The target was an ASCH domain-containing protein from Actinomycetes.

Target sequence: MSTATTPSPVRQLTPLSELRVLSVKQPWAWQIFHDGKDIENRLLPIGNYRGPVAIFAPAHPDVAALRQLPSSIRRERRFEVGAVIGVANLVDSHDASWCGADEYGNALRMCSPWALRGQQHLVLTDPIALREPVEARGRRGLWRVGPGLLGRILEQLG

Starting nanobody, numbered sequentially along the chain: QVQLQESGGGLVQPGGSLRLSCAASGFTFSSYIMSWVRQAPGEGREWVSSISLTGAYTYYADSVKGRFTIARDNVKNTLYLLMDSLKSDDTAVYYCARSERVGPRLYVDYWGQGTQVTVSS

The two are predicted to dock like this:
């Protein structure tokens, strides 16, 4: 059974051994895997890396966003923190106010409902939630995973 | 085949309300972000509102915030737009839209036929 590396459309395949980690506060991290969140917003450019990323939920969630959740979701969900909760592919980063189009190629105003004007839009595809969260310490930005954490993540991907 | 059928449009006075519905079939409705897009006469298409897969998050264009409410019923495969405090500027054909990400880009890949909303005194 092959270990699944989610396919990427980039010309050079980035192997899973080059996995980076991206910190995303809860509940936004949960939304990547369960609510269709395909854009992560950043104030500053994230550099040139494209390829697989682990999504790390830091210990301190976005409390305002949690309060906006429907009570049924808040009651039924435990939002893991201090842990990697899944893997996705970072396939693009841009600051265009709109990258969406209709069937004729005409720009729409938003490239995604998740996208914020005036920020960098990190485009994430092919999310795979881990069966169990992997505890870790977070760092700022887009950082390389150490071999211990990488091994624990890879064990769950197959 | 994917089908999106809007309903609920009509003629309404300024300050009035309408509820639009979009019946979806031919696909797993709960697996897609859904949107409302409108087109006024002589203008391009304008995104109005979107809703996440579970309905946990909703997004609105600045021009409609506080007046419009998007909702979805994943059991009935129906998308809604409740429009309150309608203005003449809201006059448009309103489309239910399904989006799909292909590579780095998000596309509207299916549209309904639209429902006319006319706000006139």
């Amino acid at each position: 059974m092959s270990t699944a590396t989610t396919p990427s459309p980039v010309r050079q395949l980035t192997p899973l051994s080059e996995l980076r980690v991206l910190s995303v506060k809860q509940p936004w991290a949960w939304q990547i895997f369960h609510d269709g969140k395909d854009i992560e917003n950043r104030l500053l450019p994230i550099g040139n890396y494209r390829g697989p990323v682990a999504i790390f939920a830091p210990a301190h969630p976005d409390v305002a966003a949690l309060r906006q959740l429907p009570s049924s979701i808040r009651r039924e969900r435990r939002f893991e923190v201090g842990a990697v909760i899944g893997v996705a592919n970072l396939v693009d980063s841009h600051d265009a106010s709109w990258c969406g189009a209709d069937e004729y190629g005409n720009a729409l105003r938003m490239c995604s409902p998740w996208a914020l004007r005036g920020q960098q839009h990190l485009v994430l595809t092919d999310p795979i939630a881990l069966r169990e969260p992997v505890e870790a310490r977070g760092r700022r930005g887009l950082w390389r995973v150490g071999p211990g954490l990488l091994g624990r993540i890879l064990e769950q991907l197959g | 085949q994917v089908q999106l059928q809007e309903s609920g449009g009509g003629l309404v006075q300024p300050g009035g309300s309408l509820r639009l519905s979009c019946a979806a079939s031919g696909f797993t409705f709960s697996s897609y972000i859904m949107s409302w897009v409108r087109q006024a006469p002589g203008e391009g298409r304008e995104w109005v509102s979107s809703i996440s897969l579970t309905g946990a998050y909703t997004y609105y264009a600045d021009s409609v915030k506080g007046r419009f409410t998007i909702a979805r019923d994943n059991v009935k495969n129906t998308l809604y737009l409740l429009m309150d405090s309608l203005k003449s500027d809201d006059t448009a054909v309103y489309y239910c839209a399904r989006s799909e990400r292909v590579g780095p880009r998000l596309y509207v890949d299916y549209w309904g036929q639209g429902t006319q909303v006319t706000v006139s005194s």

All structures and outcomes described here were predicted, and none rests on a binding measurement.

## Step 1: Leu53Trp

Leu53, in the binder's CDR2, lay against target Asp35 and Gly36 and hydrogen-bonded to Asp35 through its backbone. With tryptophan in its place, predicted binding was stronger, and the replacement was kept. Trp53 preserved those contacts and also reached target His34, probably because its broad ring covered more surface. Elsewhere, binder Arg101 and Tyr107 met target Thr125 and Glu103, respectively.

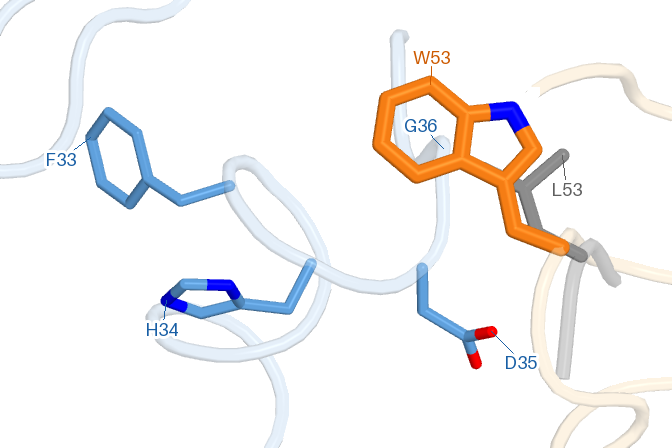
Leu53Trp beside target His34, Asp35 and Gly36, with the old side chain gray, the new one orange and target residues blue. Here and below, any dashes link polar atoms that lie close in one sampled model; the discussion ignores those that don't recur across predictions.

## Step 2: Ala56Gly + Leu106Gly

Ala56 in CDR2 touched target Pro70, while Leu106 in CDR3 rested on target Ser112 and Pro113 and shared a backbone hydrogen bond with Cys111. Predicted binding was far weaker than for the best design so far, and no reliable binding arrangement emerged. The glycines may have left these loops too flexible, but neither could be blamed alone.

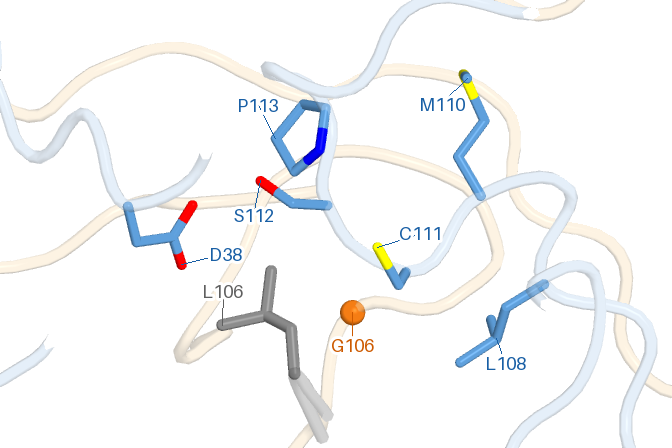
Leu106Gly, overlaid on the earlier complex, near target Cys111, Ser112 and Pro113.

## Step 3: Tyr59Phe + Leu106Gly + Tyr107Phe

Binder Leu106 again gave up the side chain that met target Ser112 and Pro113. Two tyrosines also lost their hydroxyls: Tyr59 in CDR2, against target Met110 and Pro113, and Tyr107 in CDR3, against target Asp102 and Glu103. The combination greatly reduced predicted binding and left the binder's placement uncertain. Gly106, shared with the previous step, was a plausible cause in this version of CDR3, though it was not tested alone.

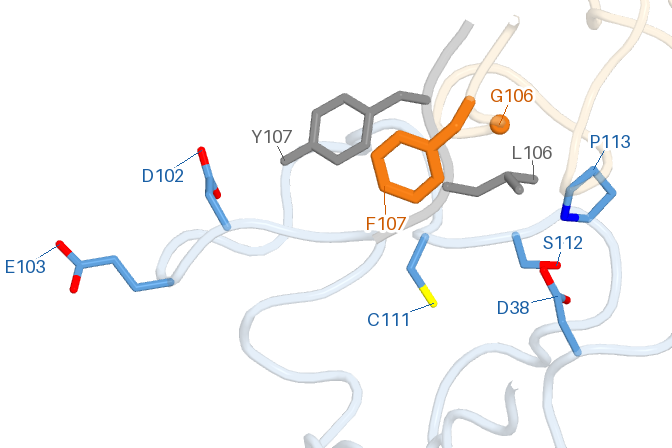
Leu106Gly + Tyr107Phe near target Asp102, Glu103, Ser112 and Pro113.

## Step 4: Ser52Glu + Tyr57Pro

In CDR2, Ser52 hydrogen-bonded to target Asp35 and touched Trp114. Binder Tyr57 lay against target Trp28 and Trp114 and bonded to the backbone of Pro113. Predicted binding was much weaker, with no dependable model of the complex. Glutamate may have been repelled by Asp35, while proline would have removed an aromatic contact and constrained the backbone.

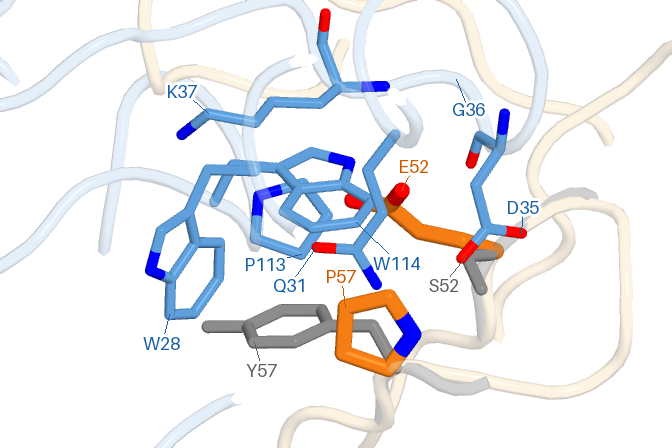
Ser52Glu + Tyr57Pro, overlaid on the earlier complex, near target Trp28, Asp35 and Trp114.

## Step 5: Tyr59Phe + Gly103Pro

Binder Tyr59 contacted target Met110 and Pro113, whereas Gly103 in CDR3 only grazed target Val91, Val123 and Thr125. This pair improved predicted binding and joined Trp53 in the best design so far.

Phe59 now sat on target Pro113 and Trp114, and Pro103 on target Val91. These nonpolar contacts, perhaps with a stiffer CDR3, apparently outweighed the losses: binder Asp62's salt bridge to target Arg117, binder Tyr57's hydrogen bond to target Pro113, and binder Arg101's contact with target Thr125.

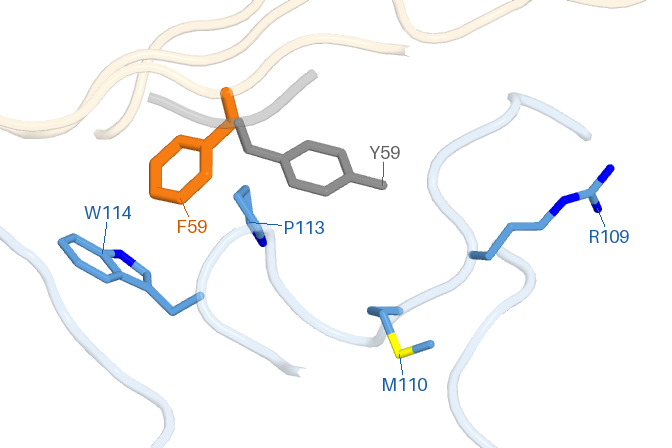
Tyr59Phe beside target Met110, Pro113 and Trp114.

## Step 6: Pro104Thr

Pro104 in CDR3 made only glancing contact with target Asp92, His94, Cys111 and Val123. Threonine left predicted binding essentially unchanged and was not adopted. Thr104 settled against target Asp92 and binder Arg101 regained target Thr125, but binder Pro103 left target Val91, so gains and losses may have cancelled.

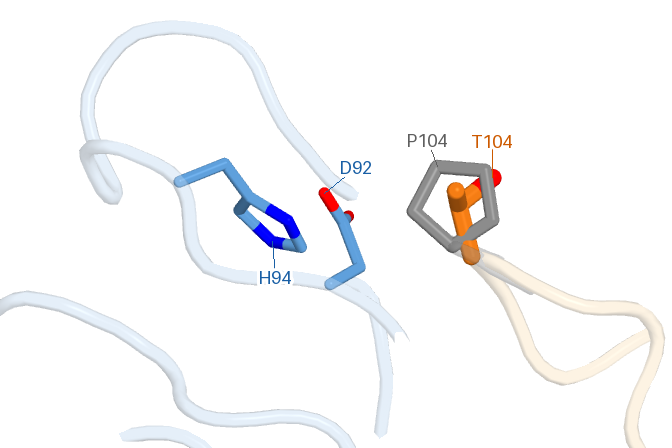
Pro104Thr beside target Asp92 and His94.

## Step 7: Phe59Tyr + Pro103Ser

Binder Phe59, on target Pro113 and Trp114, returned to tyrosine, and binder Pro103, on target Val91, became serine. Predicted binding was sharply reduced, and the binder could not be placed with confidence. Tyr59 had been acceptable alongside Gly103, which pointed to serine as the likelier problem, perhaps because its hydroxyl suited the nonpolar valine poorly.

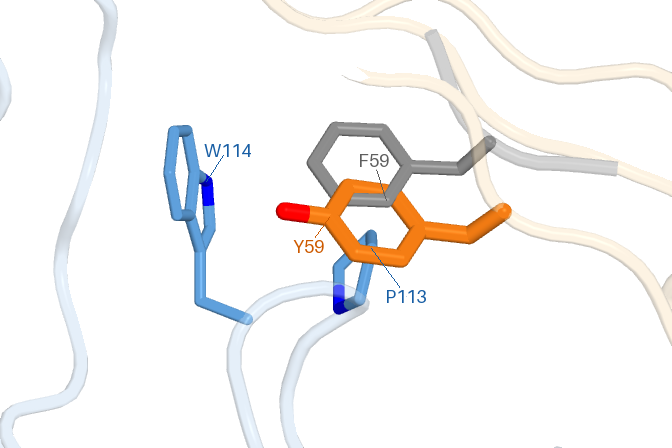
Phe59Tyr beside target Pro113 and Trp114.

## Step 8: Thr54Gln + Gly55Pro

Thr54 in CDR2 hydrogen-bonded to target Asp35 through both side chain and backbone, and its neighbour Gly55 brushed the same residue. The variant had far weaker predicted binding and no well-defined interface. Proline cannot adopt many of glycine's conformations and may have distorted the turn, although the longer glutamine could also have contributed.

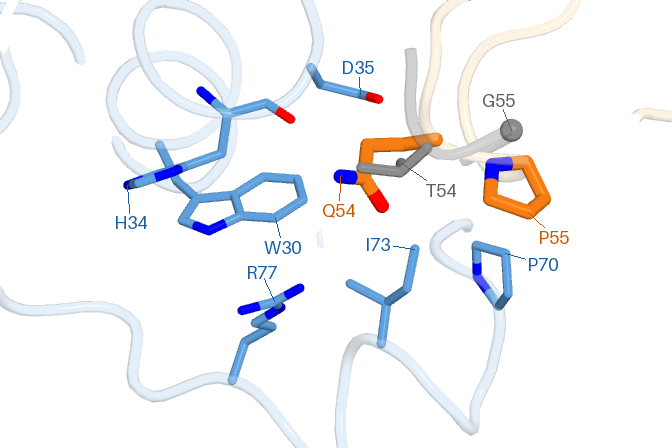
Thr54Gln + Gly55Pro, overlaid on the earlier complex, near target His34, Asp35 and Pro70.

## Step 9: Tyr57Thr + Arg101Met

Binder Tyr57 touched target Trp28, Gln31 and Trp114. Arg101 in CDR3 formed a salt bridge with target Asp38, lay along Val123 and hydrogen-bonded to the Cys111 backbone. Replacing both greatly reduced predicted binding, leaving no trustworthy arrangement to inspect. Loss of the aromatic ring, the positive charge or both could have been responsible.

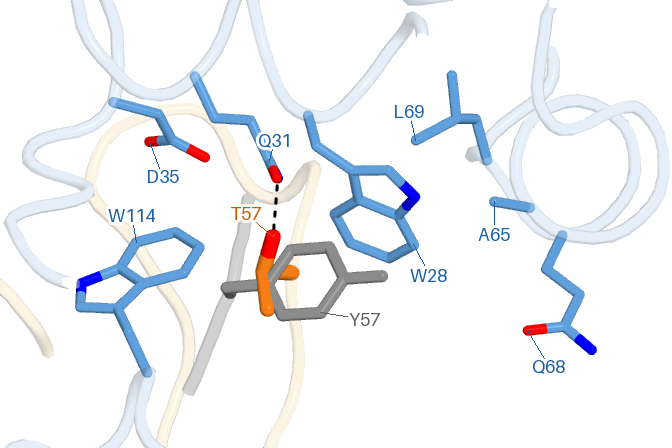
Tyr57Thr near target Trp28, Gln31 and Trp114.

## Step 10: Ser52Thr + Trp53Leu

Binder Ser52 met target Asp35 and Trp114, while binder Trp53 covered target His34 through Gly36. Predicted binding was much weaker than for the best design so far.

Thr52 kept serine's contacts, but Leu53 lost His34 and the backbone-to-backbone hydrogen bond with Asp35. Binder Trp47, in the framework, and Leu106 also parted from target Leu108 and Ser112, respectively. Since Leu53 had made that hydrogen bond in the starting design, threonine's extra methyl group may have nudged the loop, compounding the loss of the tryptophan.

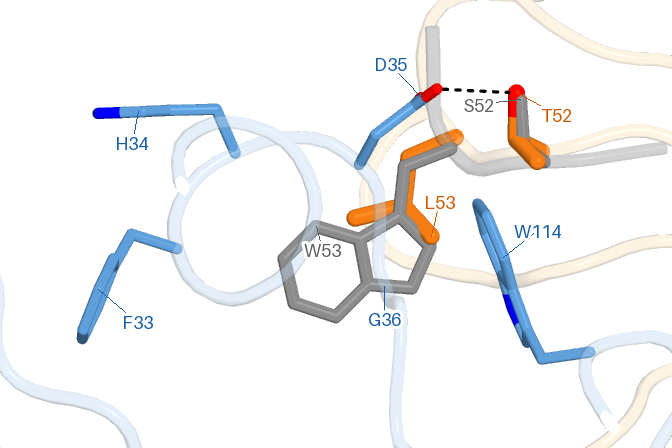
Ser52Thr + Trp53Leu beside target His34, Asp35, Gly36 and Trp114.

## Step 11: Pro104Thr + Leu106Gly + Tyr107Phe

Within CDR3, Pro104 skimmed the target, Leu106 engaged target Cys111 through Pro113, and Tyr107 by now had no consistent partner. Predicted binding was about unchanged, and the best design so far was retained.

The binder shifted: Thr104 had no stable contact and Gly106 scarcely reached Cys111, but Phe107 covered target Met110 through Pro113. Binder Ile33 gained target Trp114, while binder Arg101 and Pro103 lost their packing against target Asp38 and Val91. Phe107 seemed to stand in for the missing leucine. It had not done so in step 3, suggesting that the rescue depended on Pro103, Thr104 or both.

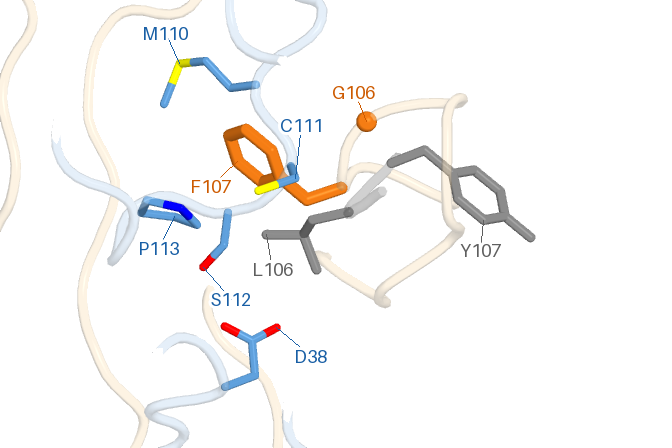
Leu106Gly + Tyr107Phe beside target Met110 through Pro113.

## Step 12: Thr54Val + Ala56Gly + Tyr107Phe

Binder Thr54 hydrogen-bonded to target Asp35, binder Ala56 touched target Pro70, and binder Tyr107 had no lasting contact. Predicted binding was improved, and all three replacements were carried forward.

Val54 gave up the side-chain hydrogen bond but kept its packing and backbone bond to Asp35. Gly56 made new backbone hydrogen bonds to target Gln31 and Asp35, and binder Arg105 bonded to the backbone of target Ala101. Phe107 still had no regular partner. Glycine may have let the turn approach the target more closely, although its contribution was not isolated.

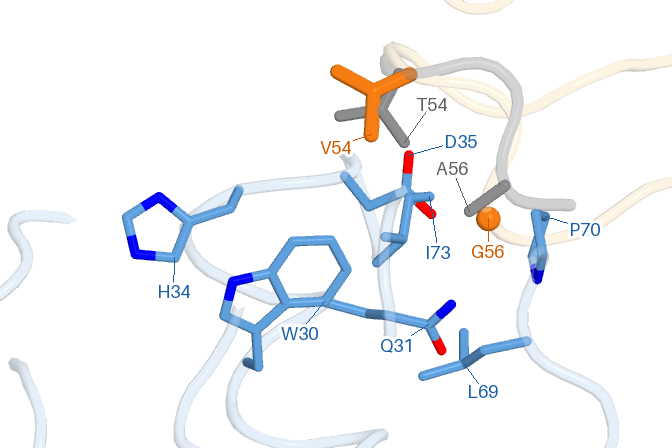
Thr54Val + Ala56Gly near target Gln31, Asp35 and Pro70.

## Step 13: Ser52His + Leu106Phe + Phe107Leu

Binder Ser52 sat against target Asp35 and Trp114, binder Leu106 lay along target Cys111 through Pro113, and binder Phe107 was largely free of the target. The result was far weaker predicted binding, without a credible bound structure. Rings at 52 and 106 may have crowded sites that fitted the smaller residues.

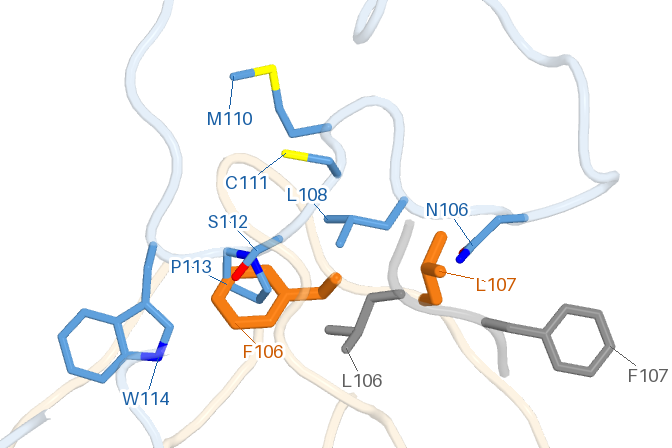
Leu106Phe + Phe107Leu, overlaid on the earlier complex, near target Cys111, Ser112 and Pro113.

## Step 14: Ser50Gln + Ser52Tyr + Arg105Ile

In CDR2, Ser50 touched target Pro113 and Ser52 bonded to target Asp35. Arg105 in CDR3 lay on target Trp98 and bonded to the Ala101 backbone. Predicted binding was greatly reduced, and the interface could not be reliably modelled. Larger residues probably lacked room at the serine positions, and isoleucine's side chain could offer no hydrogen bond.

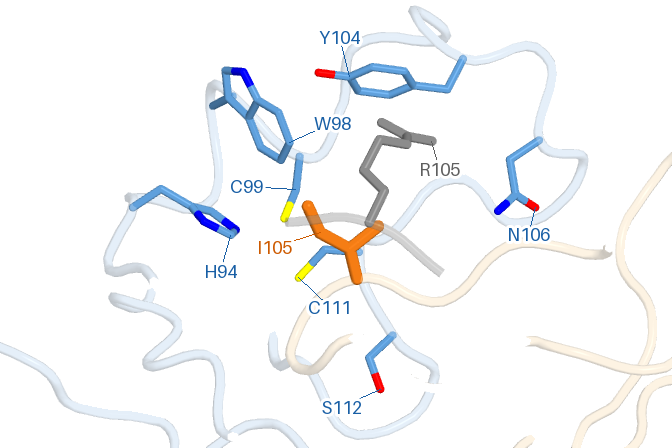
Arg105Ile, overlaid on the earlier complex, near target His94, Trp98 and Cys99.

## Step 15: Ser50Phe + Tyr57Asn + Arg105His

These replacements altered binder Ser50 at target Pro113, binder Tyr57 at target Trp28 and Trp114, and binder Arg105 at target Trp98 and Ala101. Together they made predicted binding much weaker and the binder's position doubtful. Crowding at 50, lost aromatic packing at 57 and shorter reach at 105 were all possible causes.

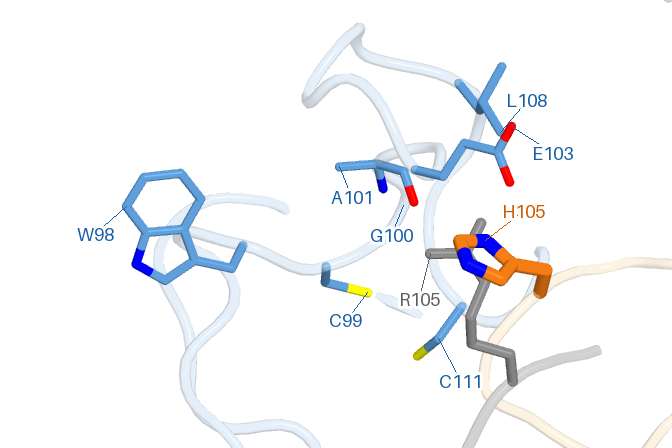
Arg105His near target Trp98 and Ala101.

## Step 16: Arg105Gly + Leu106Gln + Phe107Tyr

Binder Arg105 engaged target Trp98 and Ala101, binder Leu106 held target Cys111 through Pro113, and binder Phe107 lacked a stable contact. Predicted binding was strongly reduced.

The binder moved, and neither Gly105 nor Gln106 kept a hold on the target. Binder Trp47, Arg101 and Pro103 also lost packing contacts. Tyr107 hydrogen-bonded to target Asp38 and touched Ser112, apparently too little to compensate.

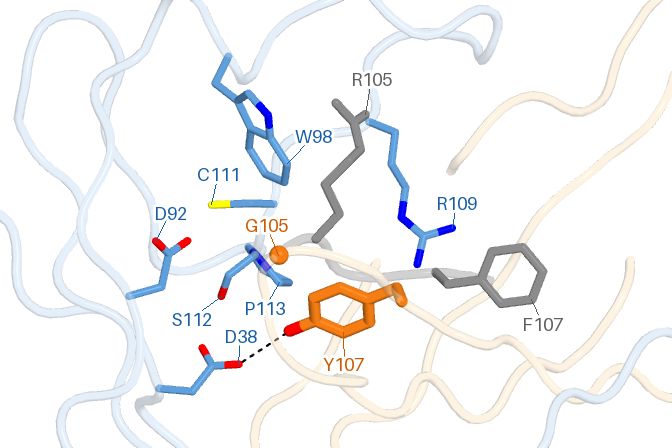
Arg105Gly + Phe107Tyr near target Asp38, Trp98 and Ser112.

## The resulting design

The best design overall came from step 12 and carried Leu53Trp + Thr54Val + Ala56Gly + Tyr59Phe + Gly103Pro + Tyr107Phe. Its predicted binding was far stronger than that of the starting nanobody, and its interface was modelled with confidence.

Final sequence: QVQLQESGGGLVQPGGSLRLSCAASGFTFSSYIMSWVRQAPGEGREWVSSISWVGGYTFYADSVKGRFTIARDNVKNTLYLLMDSLKSDDTAVYYCARSERVPPRLFVDYWGQGTQVTVSS

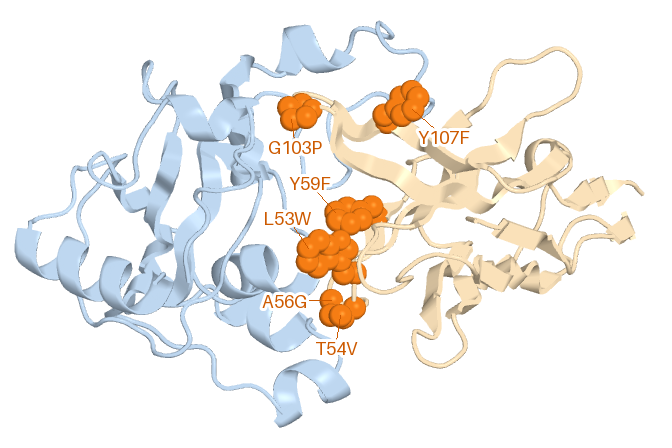
The final complex, with the target pale blue, the binder pale orange and side chains that differ from the start as orange spheres.

## What the predictions favored

The predictions favored a CDR2 fitted closely around target Asp35, largely through backbone hydrogen bonds. The preferred binder residues were a small, hydrogen-bonding serine at 52, a broad tryptophan at 53, and valine followed by two glycines at 54 to 56. Aromatic rings at 57 and 59, with a small serine at 50, covered the target patch formed by Trp28, Pro113 and Trp114.

In CDR3, they favored a positive arginine at 101 for target Asp38, proline at 103 for target Val91, a long arginine at 105 for target Trp98 and Ala101, and a nonpolar leucine at 106 along target Cys111 through Pro113. Binder position 104 accepted proline or threonine, and 107 tyrosine or phenylalanine.

The changes to avoid, all judged from combined replacements, were larger residues at binder positions 50 or 52, proline at 55, serine at 103, and loss of the ring at 57 or of either arginine. Removing Leu106 was tolerated only when Phe107 took over its surface.